The binder covers a mixed surface on human hypoxanthine-guanine phosphoribosyltransferase: a hydrophobic patch where strand, helix and loop meet, bordered by acidic and basic side chains. It is a minibinder of 81 residues, and it reaches this surface mainly through its first and fourth helices.

Target sequence: ATRSPGVVISDDEPGYDLDLFCIPNHYAEDLERVFIPHGLIMDRTERLARDVMKEMGGHHIVALCVLKGGYKFFADLLDYIKALNRNSDRSIPMTVDFIRLKSYCNDQSTGDIKVIGGDDLSTLTGKNVLIVEDIIDTGKTMQTLLSLVRQYNPKMVKVASLLVKRTPRSVGYKPDFVGFEIPDKFVVGYALDYNEYFRDLNHVCVISETGKAKYKA

Starting binder sequence: HIRIKIKNGIVTMILDGEEYWFPLEKIMRVFGLSEREAKRILRNMSGMEVREAKKYLKRHGVSYDELFDMFVVITRVYGPQ

In silico complex, binder last:
Amino acid sequence: ATRSPGVVISDDEPGYDLDLFCIPNHYAEDLERVFIPHGLIMDRTERLARDVMKEMGGHHIVALCVLKGGYKFFADLLDYIKALNRNSDRSIPMTVDFIRLKSYCNDQSTGDIKVIGGDDLSTLTGKNVLIVEDIIDTGKTMQTLLSLVRQYNPKMVKVASLLVKRTPRSVGYKPDFVGFEIPDKFVVGYALDYNEYFRDLNHVCVISETGKAKYKA
Amino acid sequence: HIRIKIKNGIVTMILDGEEYWFPLEKIMRVFGLSEREAKRILRNMSGMEVREAKKYLKRHGVSYDELFDMFVVITRVYGPQ
């Protein structure tokens, strides 16, 4: 599989003034800057869908949404994939499933996880499995999930993530399809909430210290 | 007000004139609920405002936002039932 870092956003990226965009008034003091405008997110997501179909098309795709945060990236990506599939001579079935990941309490040192929800993992055998995440930080949980999924002999398993953080805590994992590679900043909006807030924010924005404190649980 | 209908293993949610659907079995699996529990919880939220439903579901260990997101995604991806 071909891997790309996606759109690489530099450590120096200043972002854009909030006043240039539609920001809900109740967040006016909670955000520093618009980091990734919604239009850019949508254009990049459409391109990601084409990349997914190029590598994974022609066989039954099982799209797995890992439950955490918002739904927007998963839904928008799958909308673009659905449109490509509908217009293709090689139309293929696609199923959608939702899973939750939980750490095993009795073996914290290995990072083992339990997959909750979705169909039995044995249904992945022979399928093109697409795991969709909003953001990957360390990559540790995803490595563990991939190891587990591979035990069920899918035809292939690939990971799409809207965001990948550049962080020294990374285990070196890189997704197959990356929207944007970003600095290690606290971002909210679009598919990223903070304590269930910012779900009505269309752009990926850098949260202010005021916003962190105001919405801290 | 939220309205819930459950028929043939499919949950239909109607909110603000929009209709969404989702398989009951998958709700059961994600939230660790028996069929009886899932039906009861879902039917009991029928008639509630969203804010009320959020509090109600939280008491039962169910995130309204996760649940609603699942409905929205399935309905967008597969279209209406």

All structures and binding effects described here are inferred by computation, not measured. Each step mutates the reference, meaning the best design so far, beginning with the starting binder.

## Step 1: G32E and E66Q

G32E with E66Q leaves predicted binding about the same. In a binder loop, Gly32 has no steady contact, whereas Glu32 forms salt bridges with target Arg100 and Lys114 and rests against Ile116. On the fourth helix, Gln66 gives up the salt bridge from Glu66 to target Arg100. Gain and loss may cancel, and the reference is unchanged.

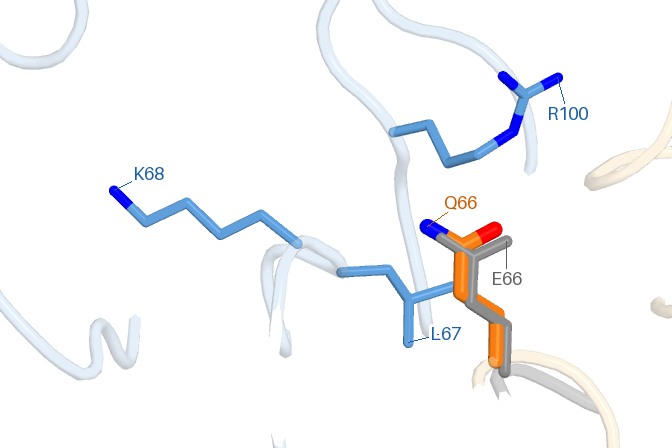
E66Q beside target Leu67, Lys68 and Arg100, with the old side chain gray, the new one orange and target residues blue. Only one of the repeated predictions is pictured each time, with dashes for its possible hydrogen bonds; a bond that most other predictions lack is treated as absent in the text.

## Step 2: R51E and D69A

The design carrying R51E and D69A is predicted to bind better and becomes the reference. Binder position 51, on the third helix, makes no steady contact in either form. Ala69 stays against target Tyr71 but loses the aspartate's salt bridge to target Arg199. A small nonpolar group may suit the aromatic ring better than a carboxylate, which is costly to strip of water, although neither mutation is tested alone.

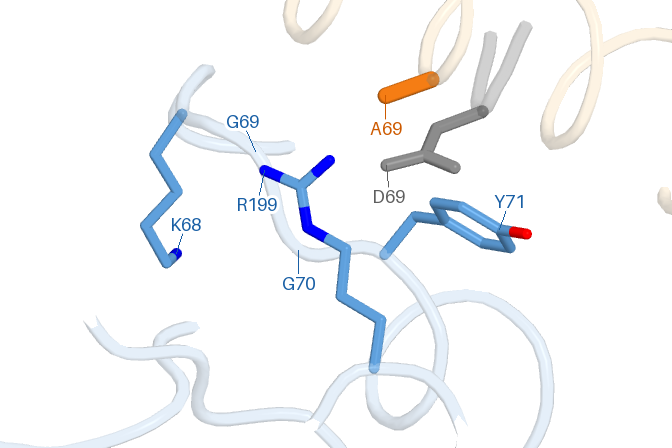
D69A among target Lys68, Gly69, Gly70, Tyr71 and Arg199.

## Step 3: R29Y, F31E and E66W

The calculation strongly disfavors R29Y, F31E and E66W together, so they are dropped. Binder Tyr29 lacks the arginine's hydrogen bond to the backbone of target Gly118. However, binder Glu31 forms a salt bridge with target Arg100 where phenylalanine only packed, and binder Trp66 trades its salt bridge for wider packing and a hydrogen bond to the target's Lys68 backbone. These contacts do not explain so large a decline.

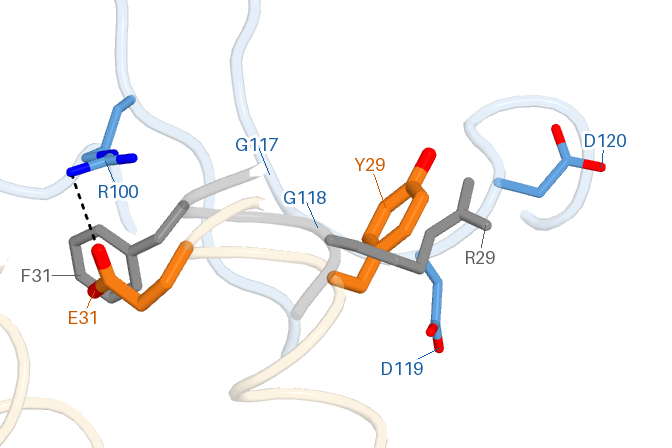
R29Y and F31E with target Arg100 and the stretch from Gly117 to Asp120.

## Step 4: V30W, A69W and I74M

With V30W, A69W and I74M, the design is predicted to bind far worse, and the reference stands. Binder Trp30 reaches beyond the valine's partner, target Arg100, to Leu67, Phe98 and Ile99. Binder Trp69 spreads from target Tyr71 across the adjoining loop, while binder Met74 only grazes target Phe98, against which isoleucine packed. Two bulky rings converging on target Leu67 may crowd the interface: more contact need not mean a better fit.

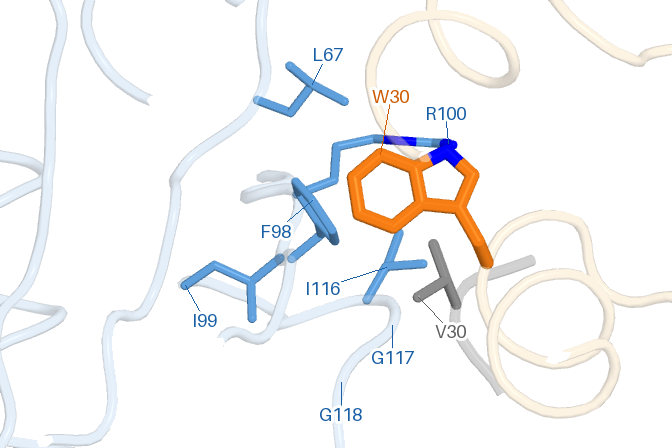
V30W surrounded by target residues including Leu67, Phe98, Ile99 and Arg100.

## Step 5: G32E, E66D and I74T

G32E, E66D and I74T are favored by the calculation and enter the reference. Unlike glycine, binder Glu32 pairs with target Arg100, Lys102 and Lys114 and leans on Ile116. Shortening binder Glu66 to aspartate exchanges its Arg100 salt bridge for a hydrogen bond to the target's Gly69 backbone. Binder Thr74 retains little contact with target Phru98's ring.

A glutamate plausibly suits this basic cluster, but G32E brings no net gain in step 1, so the surrounding mutations probably matter too.

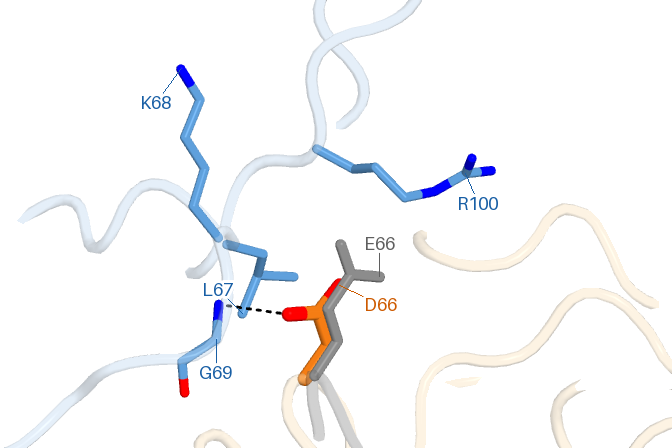
E66D next to target Leu67, Lys68, Gly69 and Arg100.

## Step 6: K26S, A69T and V72W

Little changes in the prediction with K26S, A69T and V72W, and none is kept. Binder Ser26 replaces the lysine's salt bridge to target Asp119 with a hydrogen bond to the Gly118 backbone. Binder Thr69 and Trp72 remain on target Tyr71 and extend to target Leu67 and Ala75, respectively. The added packing may offset the lost salt bridge and lost contacts with target Leu78 and Lys82.

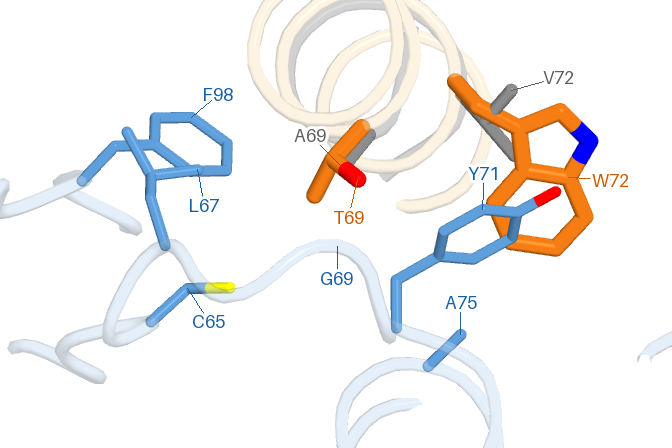
A69T and V72W with target residues including Leu67, Tyr71 and Ala75.

## Step 7: V30H, V72M and V73S

The combination of V30H, V72M and V73S is predicted to bind far worse and is set aside. The binder cannot be placed reliably, so its new contacts are unknown. In the reference, binder Val30 meets target Arg100, binder Val72 meets target Tyr71, and binder Val73 nestles among target Tyr71, Phe74 and Phe98. Serine would probably fill that aromatic site poorly, though the other mutations may contribute.

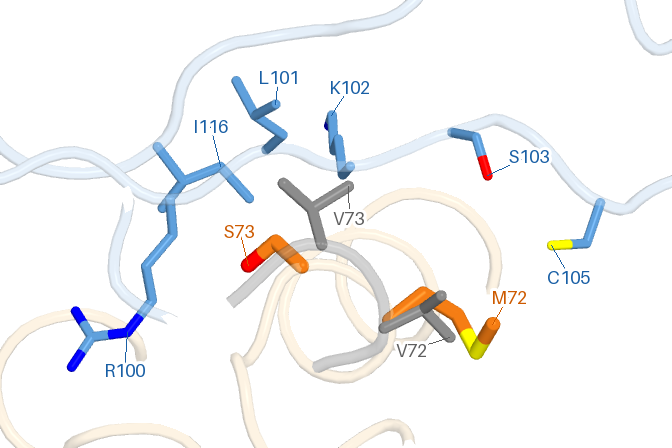
V73S and V72M, with the old binder overlaid on the new pose and target residues including Arg100, Lys102 and Ile116.

## Step 8: F22L, E51R and K54R

The calculation slightly favors F22L, E51R and K54R, giving a new reference. On the binder's third strand, Leu22 largely withdraws from target Phe98, while binder Lys26 gains contact with that ring and a salt bridge to target Asp97. Binder Arg54 keeps the lysine's salt bridge to target Glu196 and adds packing there, though it remains near the like charge of Arg199. E51R restores the starting residue, still without steady contact. The small gain may come from either set of added contacts.

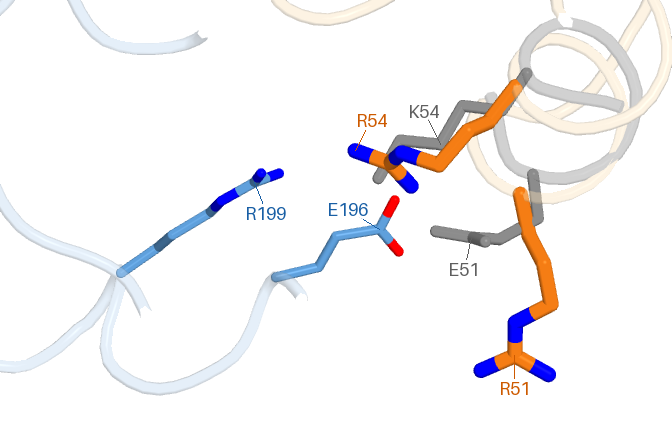
K54R and E51R, shown with target Glu196 and Arg199.

## Step 9: R29N and R54N

R29N and R54N are neither favored nor disfavored, leaving the reference in place. Binder Asn29 preserves the hydrogen bond to the target's Gly118 backbone but no longer reaches Asp119 or Asp120. Binder Asn54 meets target Glu196 through a hydrogen bond instead of a salt bridge. Neutral polar groups appear adequate at both positions.

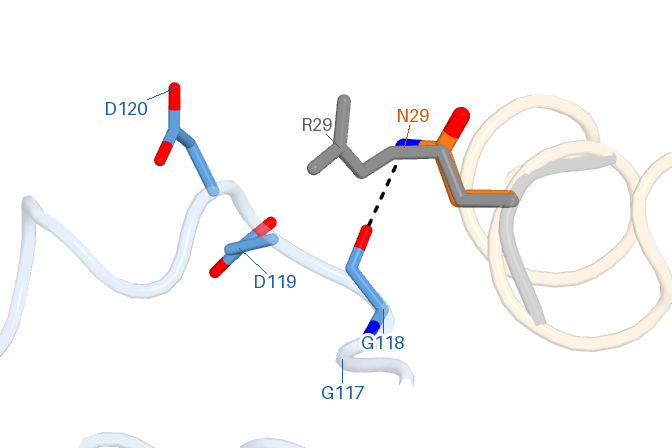
R29N alongside target Gly117, Gly118, Asp119 and Asp120.

## Step 10: R29Q, G61E and D66L

The variant with R29Q, G61E and D66L is predicted to bind about as well as the reference, which stays. Binder Gln29 shifts its hydrogen bonding from target Gly118 to Gly117 and Asp119, and binder Glu61 lacks even the glycine's faint contact with target Arg100. Binder Leu66 loses the bond to target Gly69 but lies against target Leu67, Lys68 and Arg100. Packing may compensate for lost polar contacts, including binder Glu32's salt bridges to Arg100 and Lys102.

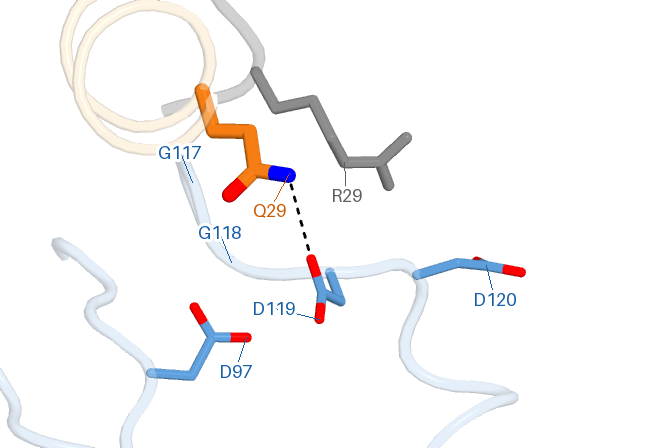
R29Q with target Asp97 and the stretch from Gly117 to Asp120.

## Step 11: K26R, M70L and T74Y

K26R, M70L and T74Y are heavily disfavored by the calculation and discarded. Binder Arg26 keeps the salt bridge to target Asp97 and bonds to the Val96 backbone, but loses Asp119 and Phe98. Binder Leu70 touches target Leu67 and Phe98 as methionine does, and binder Tyr74, like threonine, only brushes Phe98. Branched leucine may fit less well than flexible methionine, but the contacts leave the size of the decline unexplained.

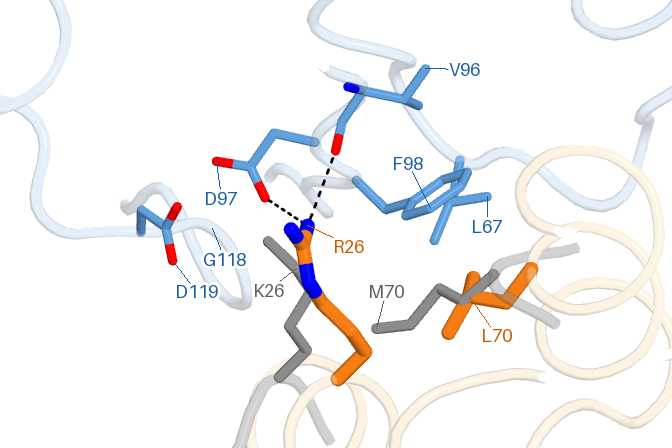
K26R and M70L with target residues including Leu67, Asp97, Phe98 and Asp119.

## Step 12: R29G, V30F and V72I

Predicted binding holds roughly level with R29G, V30F and V72I, so the reference remains. Binder Gly29 gives up the arginine's contacts with the target's Gly118 loop. Binder Phe30 keeps its backbone hydrogen bond to target Arg100 and adds packing against Leu67, Phe98, Ile99 and Gly117, perhaps making up the difference. Binder Ile72 rests on target Tyr71 as valine does. An aromatic residue at position 30 thus seems tolerable, at least beside glycine.

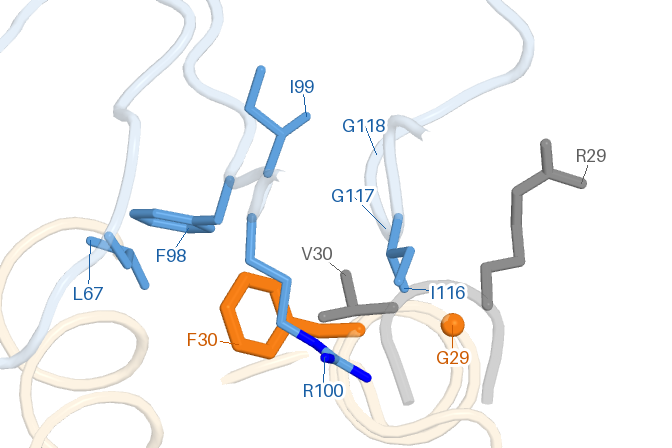
V30F and R29G with target residues including Leu67, Phe98, Arg100 and Gly117.

## Step 13: E18K and L22V

E18K and L22V make no appreciable difference to the calculation and are not retained. Binder position 18 has no steady contact with either charge, and binder Val22 loses the leucine's marginal touch on target Phe98. This strand seems to contribute little to the current interface.

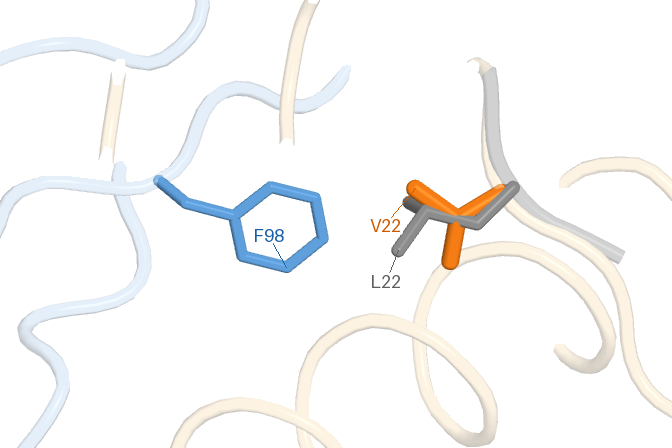
L22V shown with target Phe98.

## Step 14: V30D, E32Y and D66L

With V30D, E32Y and D66L, the design is predicted to bind worse, and the reference is kept. Binder Tyr32 still touches target Ile116 but forfeits the salt bridges to Arg100, Lys102 and Lys114. Binder Asp30 keeps the backbone bond to Arg100, while its other contacts shift to target Gly117 and Gly118. Binder Leu66 packs as in step 10, where it is tolerated, which points toward the lost charge at 32 or the new one at 30.

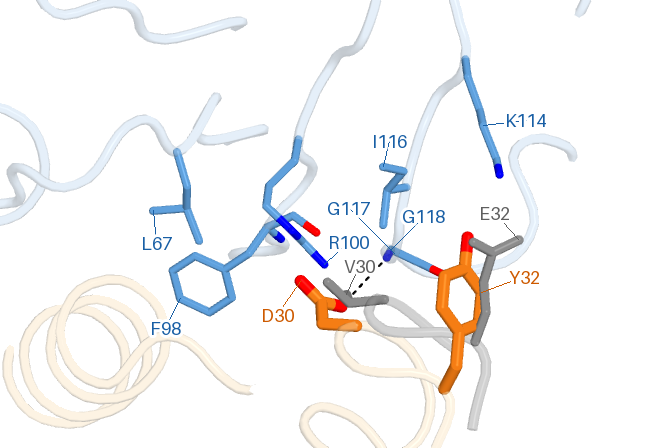
V30D and E32Y with target residues including Arg100, Lys114, Ile116 and Gly118.

## The best design and what the predictions favor

The best design is the reference from step 8, predicted to bind far better than the start. It carries F22L, G32E, K54R, E66D, D69A and I74T.

Final binder sequence: HIRIKIKNGIVTMILDGEEYWLPLEKIMRVFELSEREAKRILRNMSGMEVREARKYLKRHGVSYDDLFAMFVVTTRVYGPQ

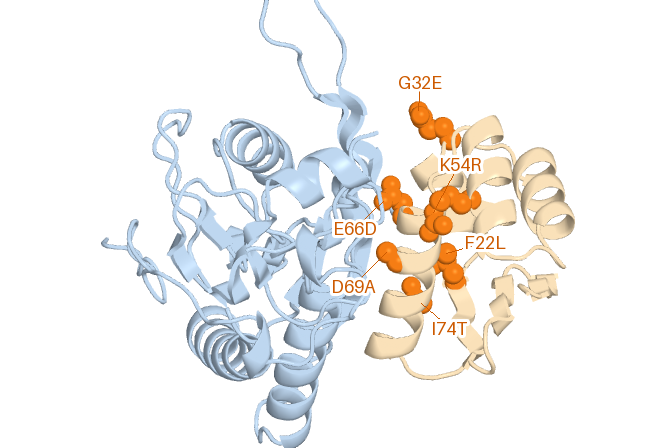
The whole final complex, with the target pale blue, the binder pale orange and side chains that differ from the start as orange spheres.

The predictions favor a nonpolar face on the binder's fourth helix. Its Phe68, Ala69 and Val72 cover target Tyr71, while its Met70, Val73 and Val77 cover the patch formed by target Leu67, Phe74, Leu78, Val96 and Phe98. Unmutated polar contacts flank this face: binder Asp65 pairs with target Arg199, binder Arg76 pairs with target Asp76 and Asp79, and binder Tyr78 bonds to the target's Val96 backbone.

Around the rim, the favored binder offers complementary charges: Glu32 for target Arg100, Lys102 and Lys114, Lys26 for target Asp97 and Asp119, and Arg54 for target Glu196. Binder position 30 appears to suit valine or phenylalanine, and position 66 aspartate or leucine, while positions 29 and 72 accept several side chains.

The predictions argue against tryptophans at both 30 and 69, polar replacements for binder Val30 or Val73, and removing the charge at 32. The combinations R29Y, F31E and E66W, and K26R, M70L and T74Y, are also strongly disfavored. Each warning comes from mutations made together, so none establishes the effect of a single residue.